# Mutating a nanobody against a PucR family regulator

The target is a PucR family transcriptional regulator from Actinomycetes, possibly a single domain of it: MTTVLSPLLEARGGPESLLGTLEAVFASQGNQTAAARRLGVSTRAVTYRLERIRRLTGFSPDDPTQRFTLETAVLGARLLDWPAHPLR

The starting nanobody, numbered sequentially along its chain, is: QVQLQESGGGLVQPGGSLRLSCAASGSSISDYNMGWYRQDPGKGRELVALIFSSGSINYAGSVKGRFTISRDNAKNTVYLEMSSLKPEDTAVYYCNADKPLGPDSSLDFWGQGTQVTVSS

Predicted structure:
């Protein structure tokens, strides 16, 4: 199964800041300011990371259908402890 | 500073093929993630294909199996081979060079774009 999140492995410093940003945004129902508060970073940093996710994966967190795809993928990654346990 | 120039766009019939080129100048692209994005009038730019400095590649689902991205670091050029073209592929295609500097910043350069039109 192709992982939507695999392009994030190419992120500078690894995928964790981008994965964590997705989780915080989803936990905040898309509210970027609330996500920034959860993460302890500026709202601008959240905005930049979301744009990087969009550019690397081709999926926009702002589009409802594509957001669902990203949300499902992030939940799966955390359940499988990805990327610490690589997917086949 | 990287300057990007696309070429190879044009008018083609459905089912046809085109090869886009993106010639870079100013700096080597070997450390850059290079990509092709496309934009219809009135819409945002969407990913078509991305080739990372590592050599890994990501395609948008709508073009996978039909388009091929490649890079030639010696010629400082990126290519997009497009086949089985459909009217929905009609767009301005932009070359992008992206080099992350940190988690929240990058060097980001765009070409001027080349028009691809798929119409009978």
């Amino acid at each position: 199964m192709t992982t939507v999140l695999s392009p994030l492995l190419e992120a500078r410093g690894g995928p964790e800041s981008l994965l964590g940003t997705l989780e915080a945004v989803f936990a905040s129902q898309g509210n970027q300011t609330a996500a920034a508060r959860r993460l302890g970073v500026s709202t601008r940093a959240v905005t930049y990371r979301l744009e990087r996710i969009r550019r690397l994966t081709g999926f926009s967190p702002d589009d409802p259908t594509q957001r669902f795809t990203l949300e499902t993928a992030v939940l799966g990654a955390r359940l499988l402890d990805w990327p610490a346990h690589p997917l086949r | 500073q990287v300057q990007l120039q696309e070429s190879g766009g044009g008018l083609v019939q459905p089912g046809g093929s085109l090869r886009l080129s993106c010639a870079a100048s100013g700096s080597s692209i070997s450390d850059y993630n290079m990509g092709w994005y496309r934009q219809d009038p009135g819409k945002g730019r969407e990913l078509v294909a991305l080739i990372f400095s590592s050599g890994s590649i990501n395609y948008a689902g709508s073009v996978k199996g039909r388009f091929t991205i490649s890079r030639d670091n010696a010629k400082n050029t990126v290519y997009l081979e497009m086949s089985s073209l459909k009217p929905e592929d009609t767009a301005v295609y932009y070359c992008n060079a992206d080099k992350p500097l940190g988690p929240d910043s990058s060097l980001d350069f765009w070409g001027q774009g080349t028009q691809v039109t798929v119409s009978s």

All structures and binding effects here are predicted by computer, not measured in a lab.

1. Is F52L+S106Y a gain or a loss for binding? Result: a large predicted loss against the parent (the best design so far), which stays. The parent's F52, in CDR2, rests against target P7, E10 and L56, while its CDR3 residue S106 only grazes target R52. The mutant has no reliable pose. Losing the aromatic ring is a plausible cause, but either mutation could be responsible.

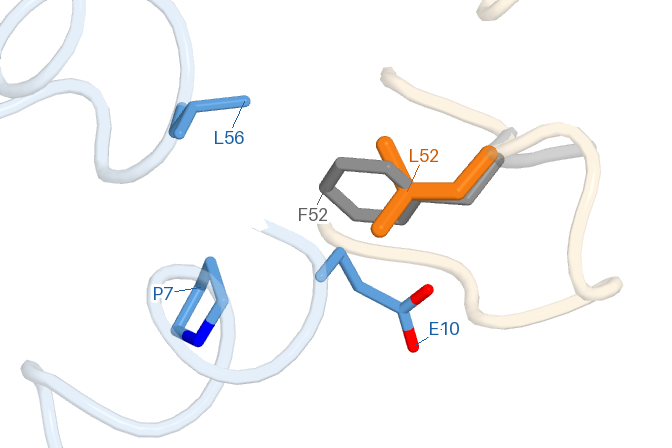
F52L laid onto the parent's pose by target P7, E10 and L56, with the old side chain gray, the new one orange and target residues blue. These views use one predicted model apiece and draw its polar contacts as dashes; the text follows the consensus of the predictions, so the two can differ.

2. How does D108L alter recognition of the target? Result: predicted recognition improves, and this mutant becomes the parent. In CDR3, D108 forms a salt bridge with target R55; leucine packs against that arginine instead, and binder D98 takes over the bridge. Binder N96 loses its hydrogen bond to R55, and P100 its packing on target R12. Arginine has a greasy stem and a charged tip, so a leucine and an acid may complement it well.

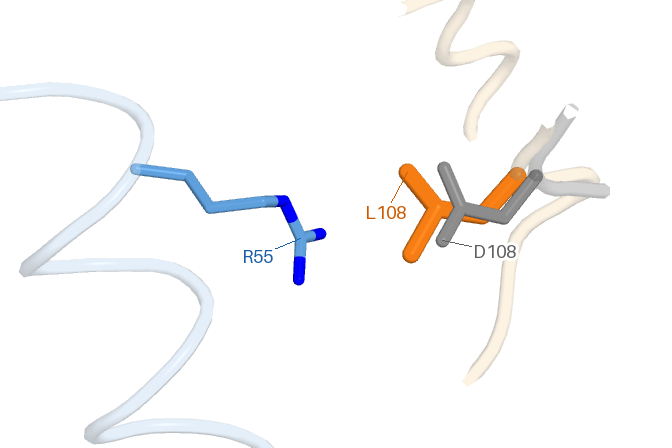
D108L beside target R55.

3. Is S56Y worth synthesizing for tighter binding? Result: probably not, as predicted binding is about the same, and the parent stays. The CDR2 serine hydrogen bonds to target E10, whereas tyrosine lies across target S6, P7 and E10. The broader packing may simply offset the lost bond.

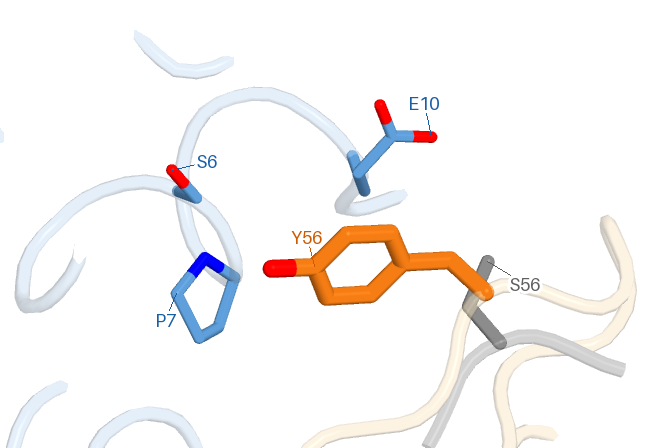
S56Y with target S6, P7 and E10.

4. Does L50D+D98T help or hurt binding? Result: it is predicted to hurt badly, and is dropped. In the parent, L50 in CDR2 packs against target L56, and D98 in CDR3 pairs with target R55. The mutant cannot be placed with confidence. Putting a charge against a leucine and removing an arginine's partner could both be costly, and this pair does not separate them.

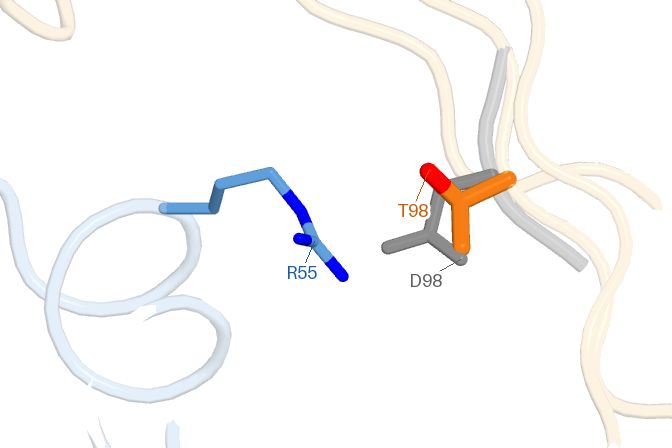
D98T laid onto the parent's pose near target R55.

5. What does P100E+G102D do to recognition? Result: it improves in the prediction, and both mutations carry forward. The parent's P100, in CDR3, only brushes target R12. Glutamate forms a salt bridge with target R52, hydrogen bonds to the R12 backbone and packs against both arginines. Binder position 102 stays at their fringe as either glycine or aspartate, and binder S56 gains packing on target E10. Acids suit this basic patch; the contacts point to E100, though the pair cannot prove it.

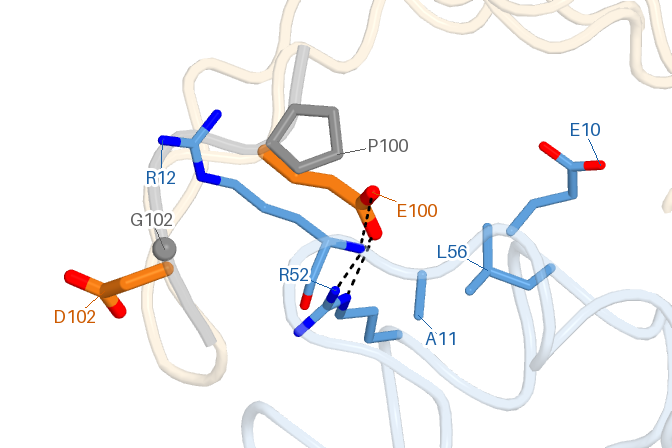
P100E+G102D near target E10, A11, R12, R52 and L56.

6. Would F52H be worth making? Result: no, it is predicted to bind far worse, so the parent stays. Histidine hydrogen bonds to the side chain and backbone of target E10 and still packs there, but gives up phenylalanine's contacts with target P7 and L56. New hydrogen bonds apparently cannot repay the loss of that nonpolar packing.

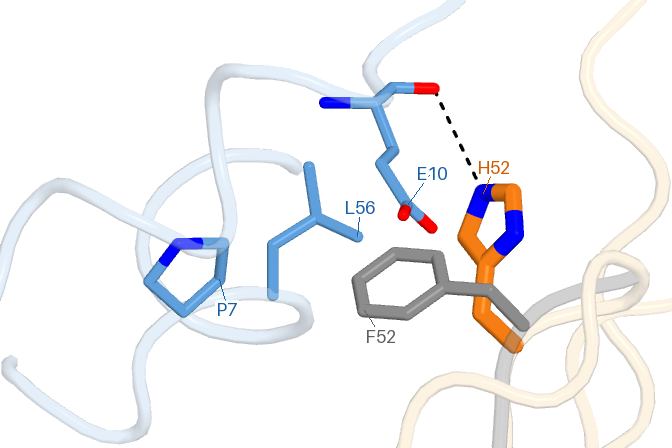
F52H among target P7, E10 and L56.

7. Is L101M+S105L a gain or a loss? Result: seemingly a wash in the prediction, and neither mutation is kept. Binder residue 101 hydrogen bonds to target R12 through its backbone, which methionine does just as leucine does. Binder residue 105 only skims target Y48 before and after. Neither CDR3 side chain appears to add a useful contact.

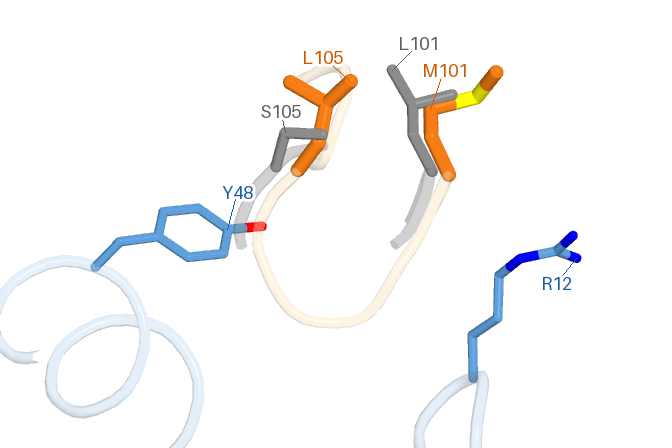
L101M+S105L with target R12 and Y48.

8. How does D98E affect recognition? Result: predicted recognition is essentially unchanged, and the parent stays. The longer CDR3 acid keeps the salt bridge to target R55, and binder E100 picks up packing on target A11. Arginine is flexible, which may let it pair with either length of acid.

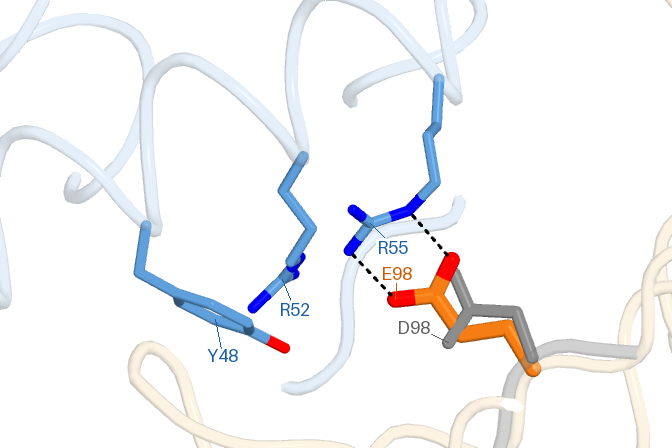
D98E near target Y48, R52 and R55.

9. Is N96E a candidate for synthesis? Result: no, it is expected to bind worse, and is set aside. At the base of CDR3, N96 has little contact with target R55, while glutamate forms a salt bridge to it. That looks favorable, so the contacts do not explain the loss. Perhaps a second acid so near binder D98 costs more in repulsion and shed water than it earns.

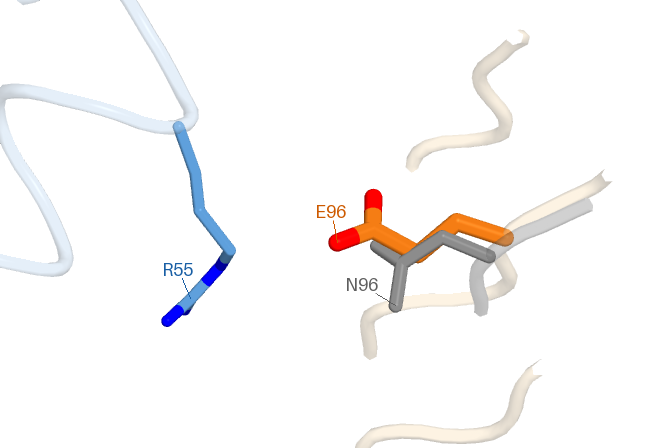
N96E beside target R55.

10. Does binding gain or lose from L101Y? Result: a predicted loss, so the parent stays. Tyrosine keeps this CDR3 position's backbone hydrogen bond to target R12, but neighboring binder E100 stops packing on that arginine. The bulky ring may disturb the loop in a way the flexible methionine does not.

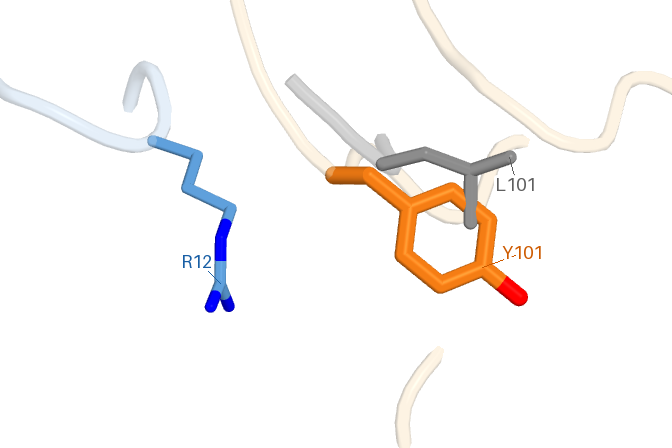
L101Y beside target R12.

11. How does S56Y+P103E change recognition? Result: modelled recognition improves, and this is the new parent. Binder Y56 again trades a hydrogen bond to target E10 for packing across S6, P7 and E10. In CDR3, E103 loses proline's contact with target S17 but keeps the backbone hydrogen bond to target R52, and binder E100 adds a backbone bond to target R12. S56Y alone is neutral in an earlier parent, so the gain may come from P103E, perhaps through a freer, more acidic loop, or from the combination.

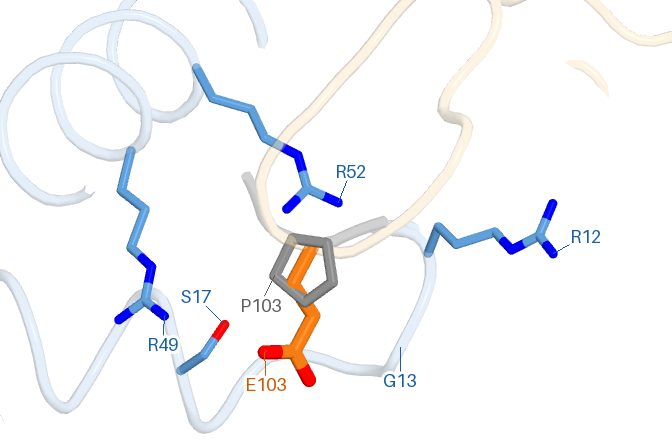
P103E near target R12, G13, S17, R49 and R52.

12. Is D104T worth synthesizing? Result: no, predicted binding is weaker, and it is dropped. CDR3's D104 forms a salt bridge with target R49, while threonine only packs against target A45. Binder E103 picks up R49 and D98 gains a bridge to target R52, but E103 loses its backbone bond to R52 and framework Y37 its packing on target R55. The other acids seem unable to substitute without unsettling the interface.

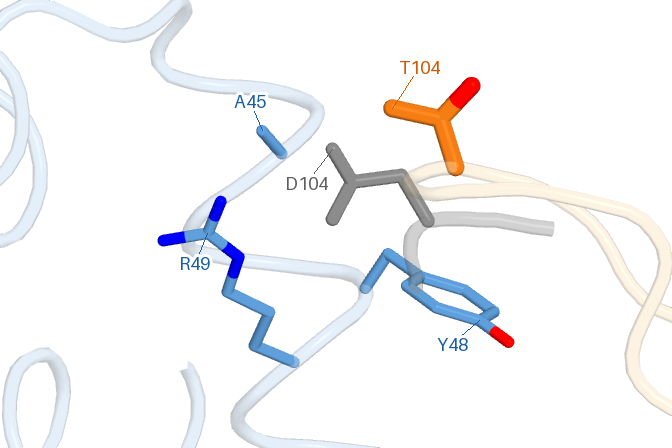
D104T with target A45, Y48 and R49.

13. Is L50G+S106T a gain or a loss for binding? Result: a large predicted loss, leaving the parent in place. The parent's L50 packs against target L56, and the backbone of its S106 hydrogen bonds to target Y48. No dependable pose emerges for the mutant. Glycine removes a hydrophobic side chain entirely, making it the likelier culprit, though branched threonine could also strain CDR3.

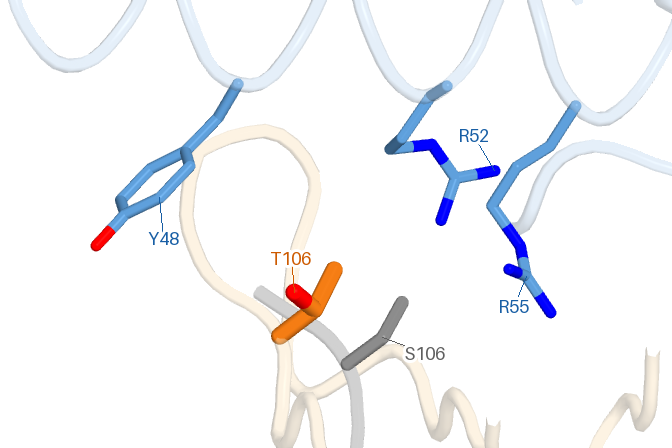
S106T near target Y48, R52 and R55.

14. How does Y56A+L108D alter recognition? Result: predicted recognition worsens, and the parent stays. Binder A56 touches target E10 but misses S6 and P7. D108 regains its salt bridge to target R55 and binder N96 its hydrogen bond, while D98 switches from R55 to target R52. Binder E100 and E103 each lose a backbone bond. The loss fits the earlier benefit of L108, though the missing tyrosine may contribute.

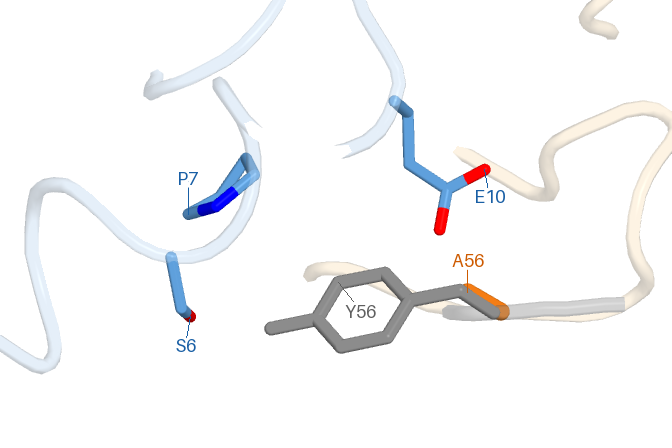
Y56A with target S6, P7 and E10.

15. Would N33L+D104L be worth making for tighter binding? Result: no, it is computed to bind worse, and neither mutation is kept. CDR1 position 33 remains peripheral, grazing target L56 and now R52. Binder L104, like threonine before it, swaps the target R49 salt bridge for packing on A45. Binder E100 gains contacts with target Y48, but framework Y37 loses hold of target R55. The missing acid is the likely cause, although N33L is not tested alone.

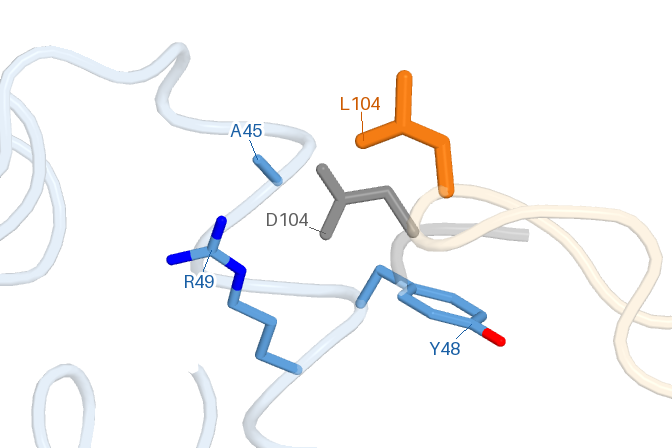
D104L with target A45, Y48 and R49.

16. Does F52Y+S54N help or hurt? Result: predicted binding suffers greatly, so the parent stays. Binder Y52 still packs on target E10 and L56, but hydrogen bonds to the P7 backbone instead of packing on that proline. N54 keeps serine's hydrogen bond to E10. Nearby, binder Y56 loses target S6, and N58 its bond to the target T57 backbone. The added bulk may shift CDR2, but either mutation could be to blame.

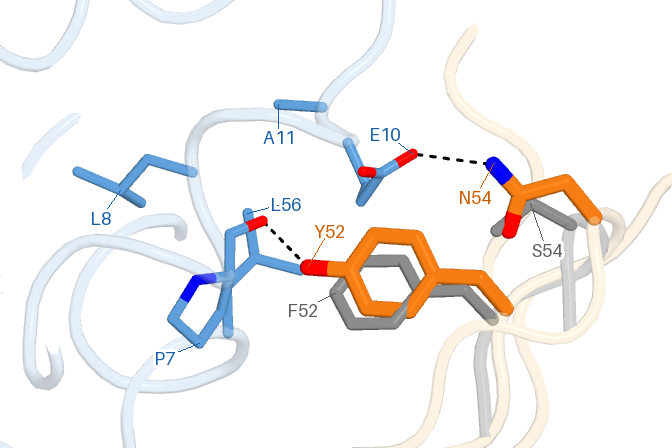
F52Y+S54N near target P7, L8, E10, A11 and L56.

17. What does E100A do to recognition? Result: it worsens in the prediction, and the mutant is dropped. Alanine keeps only some packing on target R12, losing the hydrogen bonds there, the contact with A11 and the salt bridge to R52. Binder E103 also trades its backbone bond to R52 for a bridge to target R49. This single mutation supports the idea that E100 helps anchor CDR3.

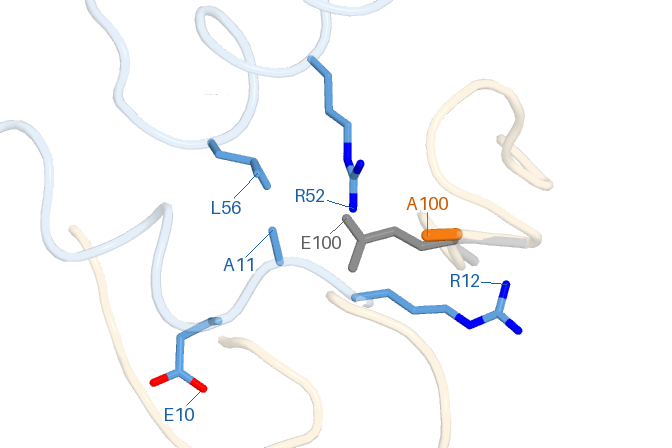
E100A near target E10, A11, R12, R52 and L56.

18. Is F52L alone worth synthesizing? Result: no, it is predicted to bind far worse, and the parent stays. With leucine replacing the ring that covers target P7, E10 and L56, there is no convincing pose. Hydrophobicity alone seems insufficient, and this mutation could account for the first mutant's loss without S106Y.

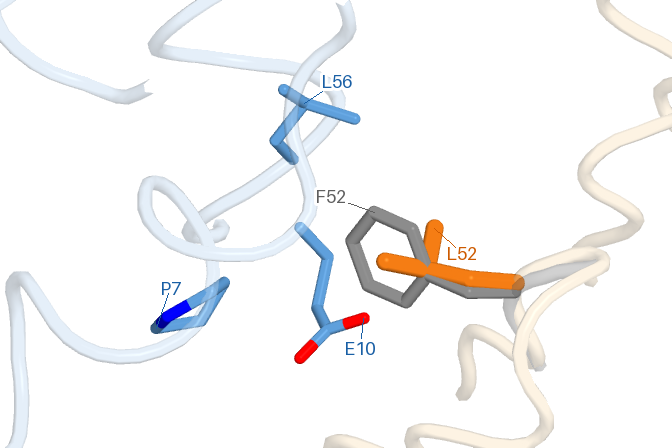
F52L laid onto the parent's pose by target P7, E10 and L56.

19. Is F52Y alone a gain or a loss? Result: a large predicted loss, and it is not kept. Tyrosine adds just a hydroxyl to the ring that packs on target P7, E10 and L56, yet the mutant has no trustworthy pose. With leucine and histidine also faring badly, this site appears to need both phenylalanine's shape and its nonpolar character.

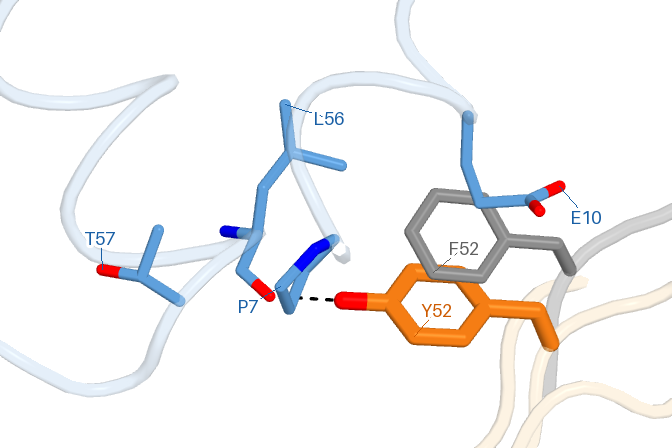
F52Y near target P7, E10, L56 and T57.

The best design overall is mutant 11, carrying S56Y+P100E+G102D+P103E+D108L. Its predicted binding is far better than the starting nanobody's, although the modelled interface is only moderately confident.

Its sequence is: QVQLQESGGGLVQPGGSLRLSCAASGSSISDYNMGWYRQDPGKGRELVALIFSSGYINYAGSVKGRFTISRDNAKNTVYLEMSSLKPEDTAVYYCNADKELDEDSSLLFWGQGTQVTVSS

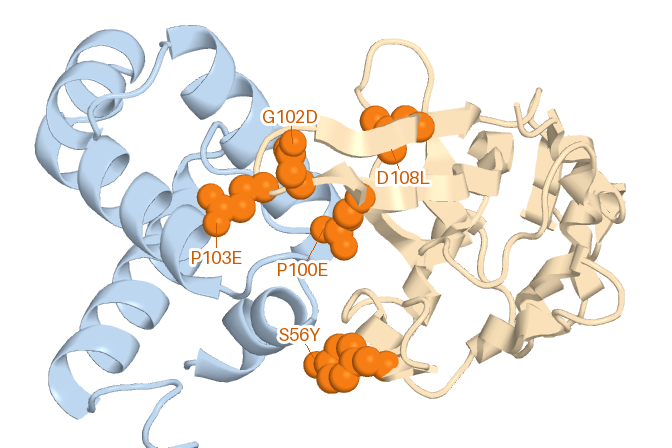
The final complex, with the target pale blue, the binder pale orange and side chains that differ from the start as orange spheres.

So what does this target want? At the patch formed by its P7, E10 and L56, the predictions favor phenylalanine at binder position 52, since leucine, histidine and tyrosine each cost a great deal. Binder L50 also looks worth keeping against target L56, though it is only ever mutated in pairs. Around them, binder S54 hydrogen bonds to target E10, N58 bonds to the target backbone, and position 56 accepts serine or tyrosine. Framework Y37, R45 and L47 hold target R55, R54 and G58 respectively, but go untested.

Facing the target's arginines, the predictions favor well-placed CDR3 acids: E100 for target R12 and R52, D104 for R49, and aspartate or glutamate at 98 for R55. Leucine at binder position 108 covers R55 as well. Binder D102 and E103 arrive in improved mutants, but their individual value is unproven.

The predictions argue against an extra acid at binder position 96, a return to aspartate at 108, a bulky ring at 101, and removing the charge at 100 or 104. A new salt bridge or hydrogen bond does not by itself improve predicted binding, especially when it comes at the expense of nonpolar packing.